# Pairing a minibinder with a strand of a universal stress protein

An arginine sits in a loop beside a largely hydrophobic strand, adding a positive charge to an otherwise oily site. It belongs to our target, a nucleotide-binding universal stress protein of the UspA family from Actinomycetes.

Target sequence: MPAGPFHRILVGWDASPAAHTALVTALSLADGQGTVIARAVLTPPEHAETRGEQRRDMEAQRDWLEDQFTRSVHTAPTRGAHVRLEWGEHTDVPDDLRTCATDHGCDLVVVGRHGEDSRLRIAGLGPVARAMVQDTDLPVLLVSATATR

Starting minibinder, 64 residues: DIIDIDVVIVVVGTTFTGTVTSVDKDDDGGPLTTEYILFMPDTKENRELLLRMIASLKYLARHN

Backbone model:
Amino acid sequence: MPAGPFHRILVGWDASPAAHTALVTALSLADGQGTVIARAVLTPPEHAETRGEQRRDMEAQRDWLEDQFTRSVHTAPTRGAHVRLEWGEHTDVPDDLRTCATDHGCDLVVVGRHGEDSRLRIAGLGPVARAMVQDTDLPVLLVSATATR
Amino acid sequence: DIIDIDVVIVVVGTTFTGTVTSVDKDDDGGPLTTEYILFMPDTKENRELLLRMIASLKYLARHN
Repeated sequence: MPAGPFHRILVGWDASPAAHTALVTALSLADGQGTVIARAVLTPPEHAETRGEQRRDMEAQRDWLEDQFTRSVHTAPTRGAHVRLEWGEHTDVPDDLRTCATDHGCDLVVVGRHGEDSRLRIAGLGPVARAMVQDTDLPVLLVSATATR
Repeated sequence: DIIDIDVVIVVVGTTFTGTVTSVDKDDDGGPLTTEYILFMPDTKENRELLLRMIASLKYLARHN
């Protein structure tokens, strides 16, 4: 069984199906004493009518992200590494992730791809994925999972 | 239910772009494809790292 090659992995966490796959993948790529950090970046909703509504939306989002993270970790089939969830609050999601990766000394960043056409790799990238790959000082791994029928 | 594992590696400038594709079967919908696209600087160390990553991803695909 091959040991994972990375010691500290950042996962962009938005609880999407791709993010679930990214977390499982990161756990497989971490060495046995490594750490996987899921980083959820909360952005204020643009359509909130009041500060009270905005706060409730953020709390619901936080609760959902945490629940999905816990479920994903419990279903991971090969887990040897330390894993934890962190929150950021930022309007610039890629910048938050890059800063977090640098601050923690990560050696890999894993994020989900949100495009639908994998044959056009660069063109099919979501905004976060595209921004992360434009600055490639660290390895960046993009993950997608597509059911083909 | 692992069917295929394909590896495609492309160098763009000083960066690797590699695709590792695994195809599994889900319970109801037939094939489930997982794609991994890697961007990393092309160095000798990273070429060796890429090989270790591919081995780990193949193991994951076969045992999931």

The binder's third strand pairs with the target's strand from Val140 to Thr148, passing that arginine, target Arg113. The binder's helix lies against the target's N-terminal loop and a nearby helix. From here on, residues belong to the binder unless identified as the target's.

All structures and binding changes here are computed, with none measured. Each trial makes one or more replacements in the parent sequence, the best design so far.

## The helix face and the paired strand

Replacing Leu57 with Arg diminishes predicted binding. Leu57, on the binder's helix, rests against target Leu29, and the arginine variant cannot be placed reliably on the target. A likely reason is the cost of pushing a charge into a leucine-to-leucine contact.

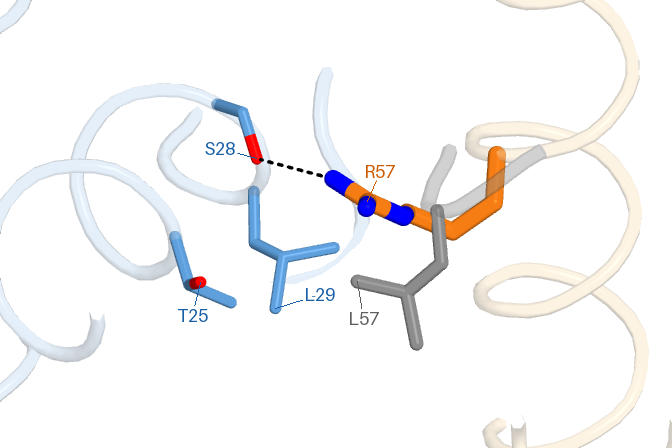
Leu57 to Arg, with the old side chain in gray, the new one in orange, and target Thr25, Ser28 and Leu29 in blue. Each close-up shows one of several predicted models, with close polar atoms joined by dashes; the description keeps to bonds found in a majority of the models.

The Pro31 to Gly variant is predicted to perform on par with the parent sequence. Either residue makes a backbone hydrogen bond to target Thr148, which may explain why the ring is dispensable. Neighboring Leu32 shifts from target Ala147 to Ala145. As with every tie, the parent sequence stays.

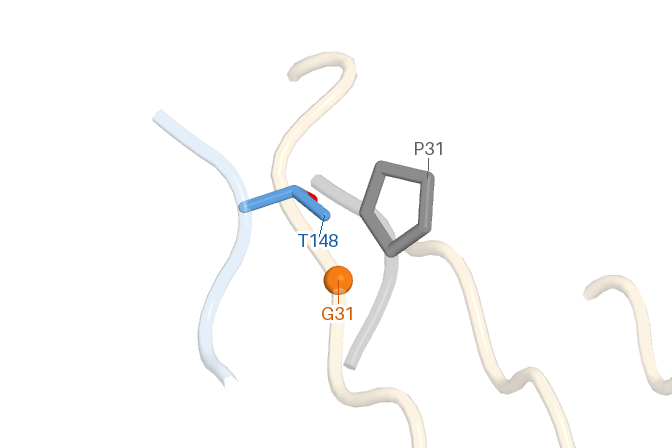
Pro31 to Gly beside target Thr148.

Against the parent sequence, Tyr36 to Phe combined with Phe39 to Tyr loses on predicted affinity. Position 36 still touches target Thr25, Leu141 and Val143, while position 39 keeps target Val133 and Leu142 and its backbone bond to target Val140. One ring loses a hydroxyl and the other gains one, but these unchanged contacts do not explain the loss.

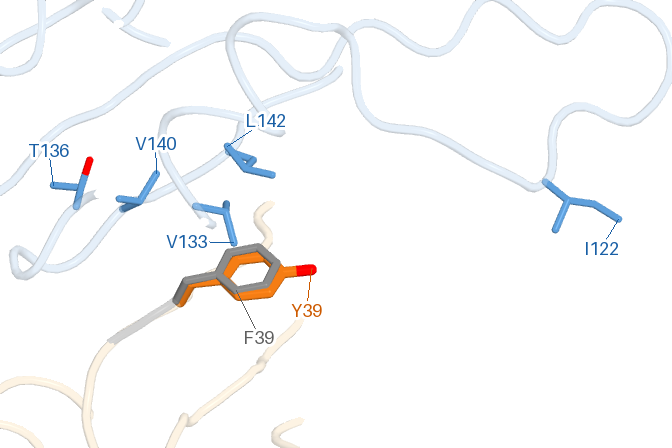
Phe39 to Tyr among target Val133, Val140 and Leu142.

With Thr19 to Glu and Glu35 to Phe, modelled binding weakens. Position 19, on the second strand, has no stable target contact in either form. Phe35 keeps the backbone bond to target Ser144 but gives up the glutamate's salt bridge with target Arg113. That lost charge pair is the plausible cause, though neither replacement is tested alone.

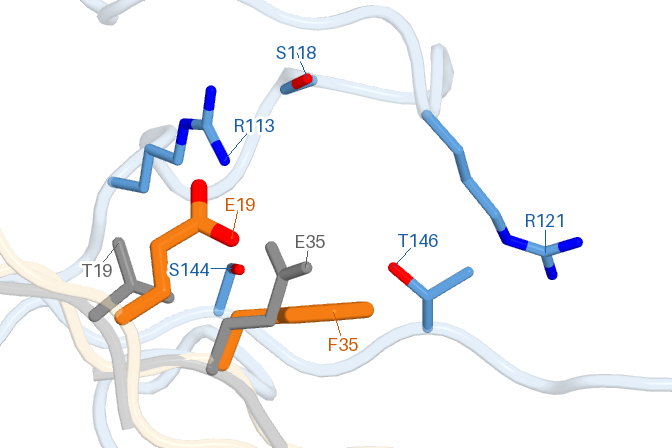
Glu35 to Phe and Thr19 to Glu, with target residues including Arg113 and Ser144.

The variant with Thr34 to Gly and Met53 to Phe is expected to perform worse than the parent sequence. Thr34 only grazes the target, whereas Met53 nestles against target Phe6 and Leu29. No dependable bound arrangement emerges for the variant. Glycine may loosen the strand, or a rigid ring may fit poorly where flexible methionine sits.

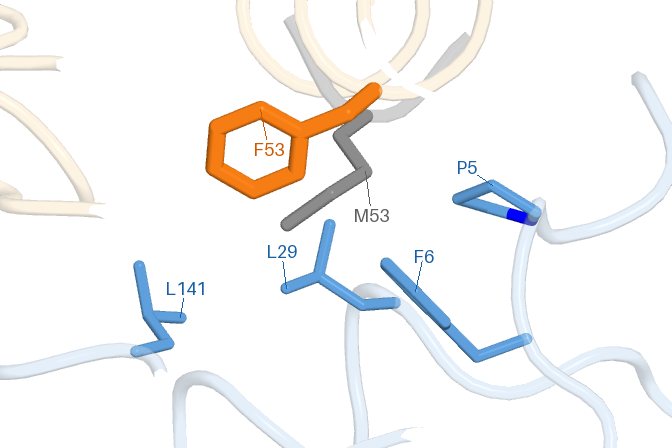
Met53 to Phe near target Pro5, Phe6, Leu29 and Leu141.

Phe39 to Met together with Arg52 to Gln loses to the parent sequence on computed affinity. Met39 retains target Val133 and the backbone bond to target Val140, but drops the contact with target Leu142. Gln52 touches target Pro5 just as arginine does. The broad ring may cover this hydrophobic patch better, although the missing charge at 52 could also matter.

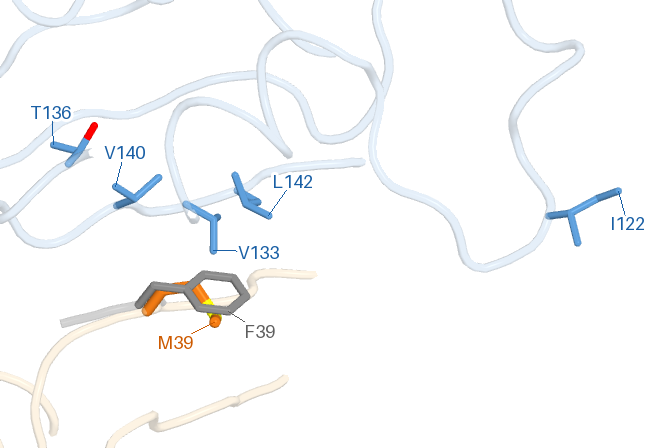
Phe39 to Met beside target Val133, Val140 and Leu142.

## Side chains along the third strand

Changing Leu38 to Met preserves predicted binding. Leucine touches target Leu141, and the longer methionine also reaches target Leu108 and Pro139. The wider hydrophobic contact brings no clear benefit, so Leu38 stays.

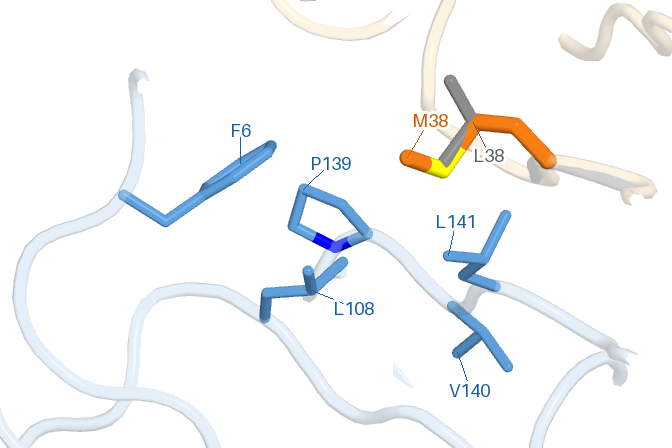
Leu38 to Met among target Leu108, Pro139 and Leu141.

In the model, the Pro41 to Ser variant performs about as well as the parent sequence. Neither residue holds a lasting contact with the target, which fits the indifference to swapping a rigid ring for a small polar group.

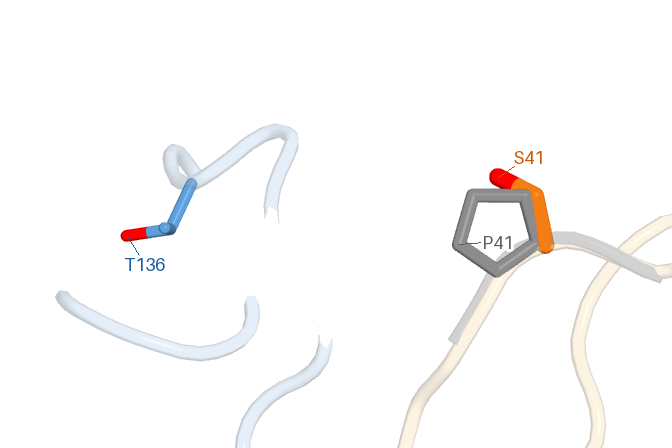
Pro41 to Ser near target Thr136.

Against the parent sequence, Tyr36 to Ala with Ala55 to Leu loses heavily on predicted affinity. Tyr36 spans Thr25 on the target's helix and Leu141 and Val143 on its strand, while Ala55 has no regular partner there. The variant's position on the target is uncertain. Removing the bridging ring is the likelier culprit, but a bulkier residue at 55 could also disturb the binder.

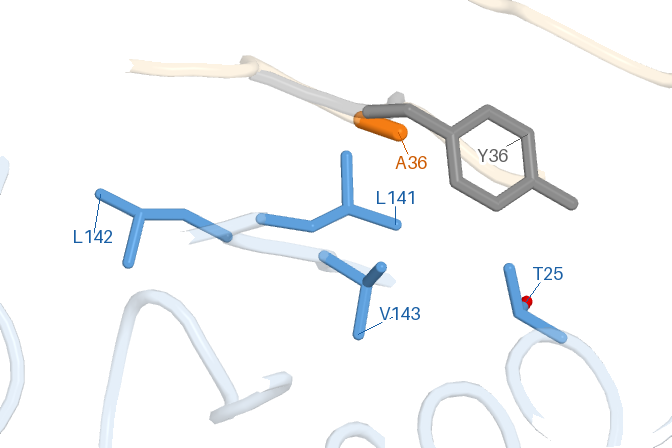
Tyr36 to Ala facing target Thr25, Leu141 and Val143.

With Pro31 to Val and Leu38 to Ala, predicted binding is enhanced. Val31 keeps the backbone bond to target Thr148, while Ala38 only brushes target Val140 and Leu141. Elsewhere, Leu32 gains target Ala145, Pro41 gains target Asp137, and Tyr36 loses target Leu141. Valine generally suits strands better than proline, and alanine might let the strand settle differently, but the credit cannot be divided. Both replacements enter the parent sequence.

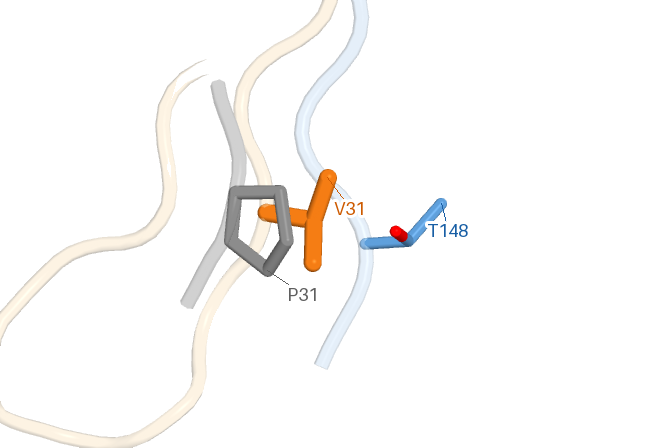
Pro31 to Val next to target Thr148.

The Val31 to Thr variant is predicted to match this new parent sequence. Both side chains are beta-branched and comfortable in strands, and the backbone bond to target Thr148 persists. Polarity seems to matter little here, and Val31 stays.

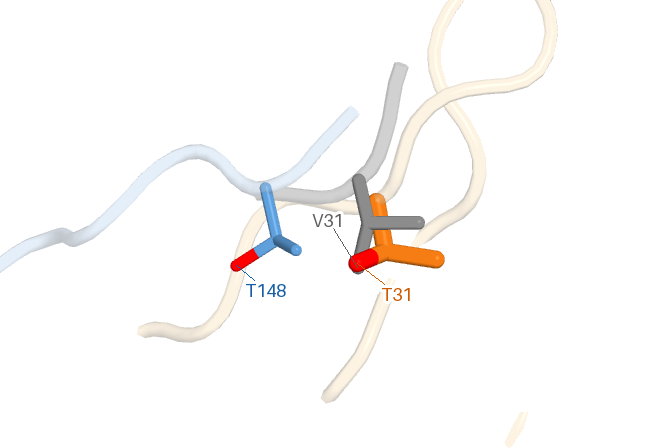
Val31 to Thr alongside target Thr148.

## The supporting sheet and its contact edge

Against the parent sequence, Val10 to Lys wins on predicted affinity. Position 10 lies on the first strand and makes no persistent target contact before or after, so the contacts leave the gain unexplained. An effect on overall charge or on the binder's fold is possible. Lys10 is carried forward.

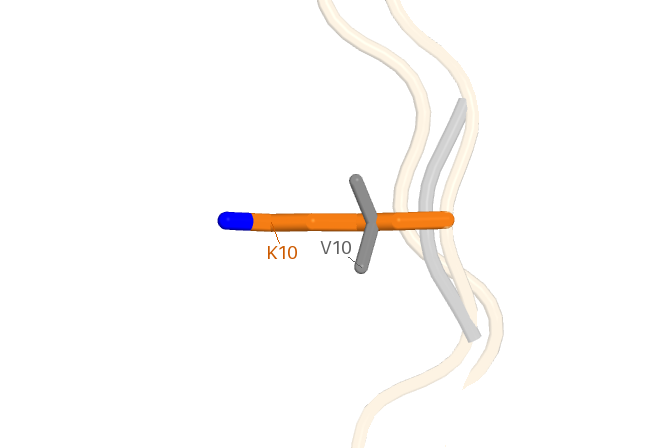
Val10 to Lys, with no target residue close enough to draw.

Replacing Ala38 with Thr reduces computed binding. Where alanine skims target Val140 and Leu141, threonine forms a hydrogen bond to the target's Val140 backbone. Since larger leucine and methionine are interchangeable in an earlier parent sequence, polarity may be the issue: the new bond may not repay the cost of stripping water from the hydroxyl.

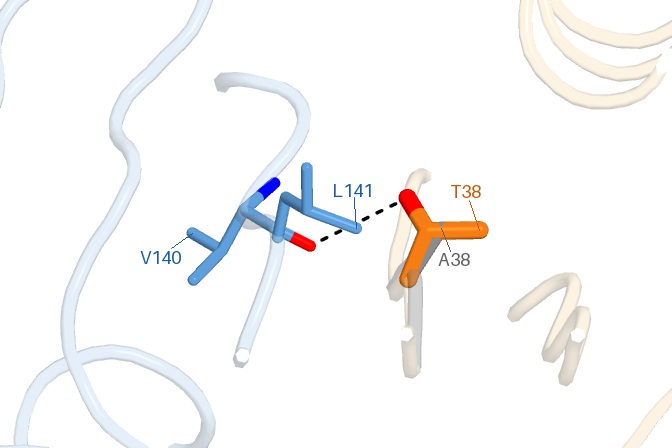
Ala38 to Thr beside target Val140 and Leu141.

The Thr34 to Tyr variant is predicted to fare worse than the parent sequence. Threonine lightly touches target Ser144 and Ala145, whereas tyrosine lies against target Thr21 and Ala145, and Leu32 picks up target Thr146. These added contacts do not account for the decline. Perhaps threonine's strand-friendly shape is worth more than the extra surface.

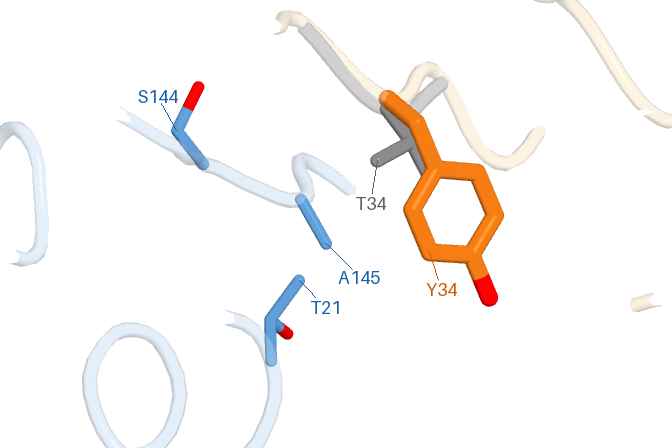
Thr34 to Tyr with target Thr21, Ser144 and Ala145.

## The flanks of the interface

Leu49 to Phe loses to the parent sequence on modelled affinity. Both versions of this helix residue meet target Phe6, but nearby Met53 trades target Leu108 for Leu141. The larger ring may nudge the helix into a less favorable fit.

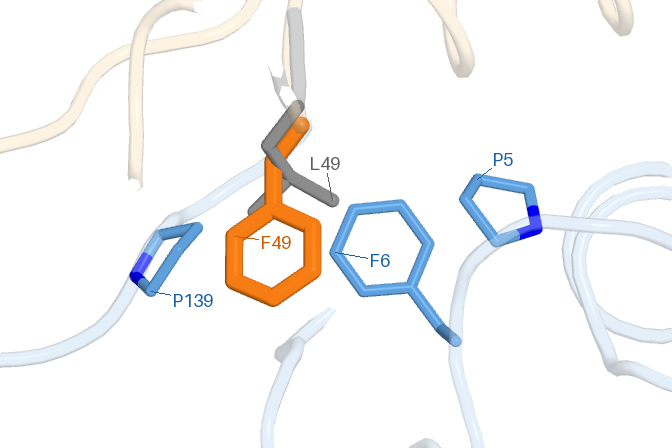
Leu49 to Phe near target Pro5, Phe6 and Pro139.

Changing Leu32 to Glu diminishes expected binding. Leucine covers target Ala145 and Ala147, which glutamate hardly reaches. Their methyl groups offer a carboxylate no partner, and a new salt bridge between binder Asp26 and target Arg149 apparently fails to compensate.

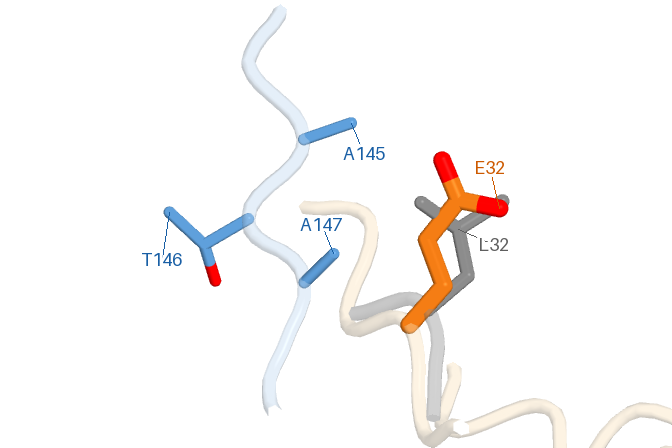
Leu32 to Glu over target Ala145, Thr146 and Ala147.

## The second strand and the hydrophobic contacts

The Ser22 to Val variant is predicted to outperform the parent sequence. Neither residue engages the target consistently. Elsewhere, Met53 gains target Leu141, while Leu32 loses target Ala145 and Leu60 loses target Thr25. These mixed shifts offer no clear explanation, though valine's preference for strands could steady the second strand, where it sits. Val22 joins the parent sequence.

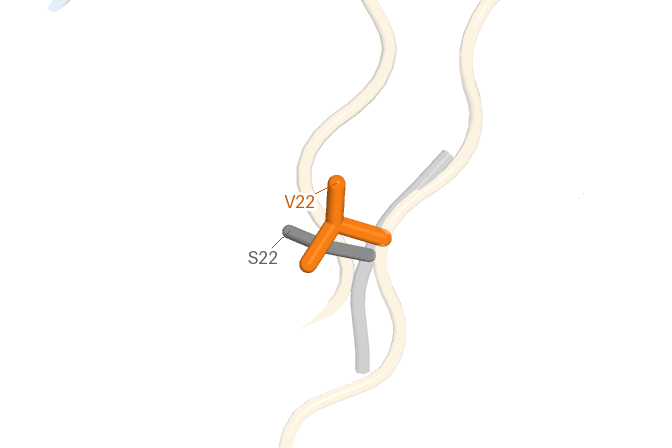
Ser22 to Val, with no target residue near enough to show.

Against the parent sequence, Phe39 to Tyr with Thr43 to Ser ties on predicted affinity. Tyr39 keeps target Val133 and Leu142 and the backbone bond to target Val140. Loop position 43 remains without a stable contact, and Met53 loses target Leu141. Either ring seems acceptable at 39, which hints that Tyr36 to Phe lies behind the earlier paired loss, although the backgrounds differ. Neither replacement is kept.

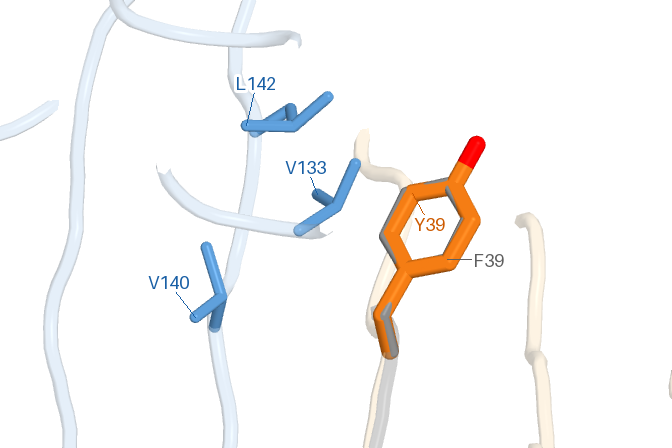
Phe39 to Tyr against target Val133, Val140 and Leu142.

With Leu49 to Pro and Met53 to Leu, predicted binding falls sharply. Position 49 loses its hold on target Phe6. Leu53 keeps target Phe6, Leu29 and Leu141 but lacks methionine's contact with target Leu108. Proline has no backbone NH to donate and may distort the helix, though the shorter reach at 53 could share the blame.

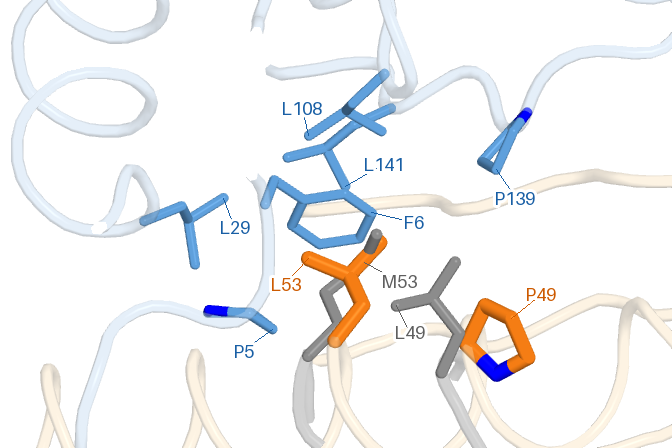
Leu49 to Pro and Met53 to Leu among target Phe6, Leu29, Leu108 and Leu141.

## What this target wants from a binder

The best design overall carries Val10 to Lys, Ser22 to Val, Pro31 to Val and Leu38 to Ala. Its interface is modelled with confidence, and its predicted binding is far better than that of the start.

Final sequence: DIIDIDVVIKVVGTTFTGTVTVVDKDDDGGVLTTEYIAFMPDTKENRELLLRMIASLKYLARHN

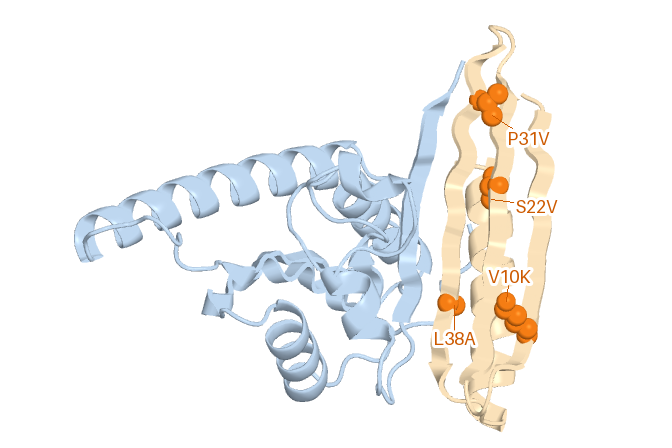
The whole final complex, with the target in pale blue, the binder in pale orange, and side chains that differ from the start as orange spheres.

The predictions favor a strand whose positions 31, 33, 35, 37 and 39 pair with the target's backbone from Thr148 to Val140. Along it, they favor hydrophobic Leu32 over target Ala147, acidic Glu35 opposite target Arg113, Tyr36 against target Thr25 and Val143, and an aromatic ring at 39 beside target Val133 and Leu142. The evidence for 35, 36 and 39 comes from paired replacements. Position 31 is permissive, while 38 prefers alanine to threonine.

On the helix, the predictions favor aliphatic side chains: Leu49 at target Phe6, Leu57 at target Leu29 and, again from paired trials, flexible Met53 between them. Away from the interface, they favor Lys10 and Val22. They argue against arginine at 57, glutamate at 32, aromatic bulk at 34 or 49, and probably proline in the helix or the loss of the ring at 36. Extra contact alone is no reason to expect tighter binding.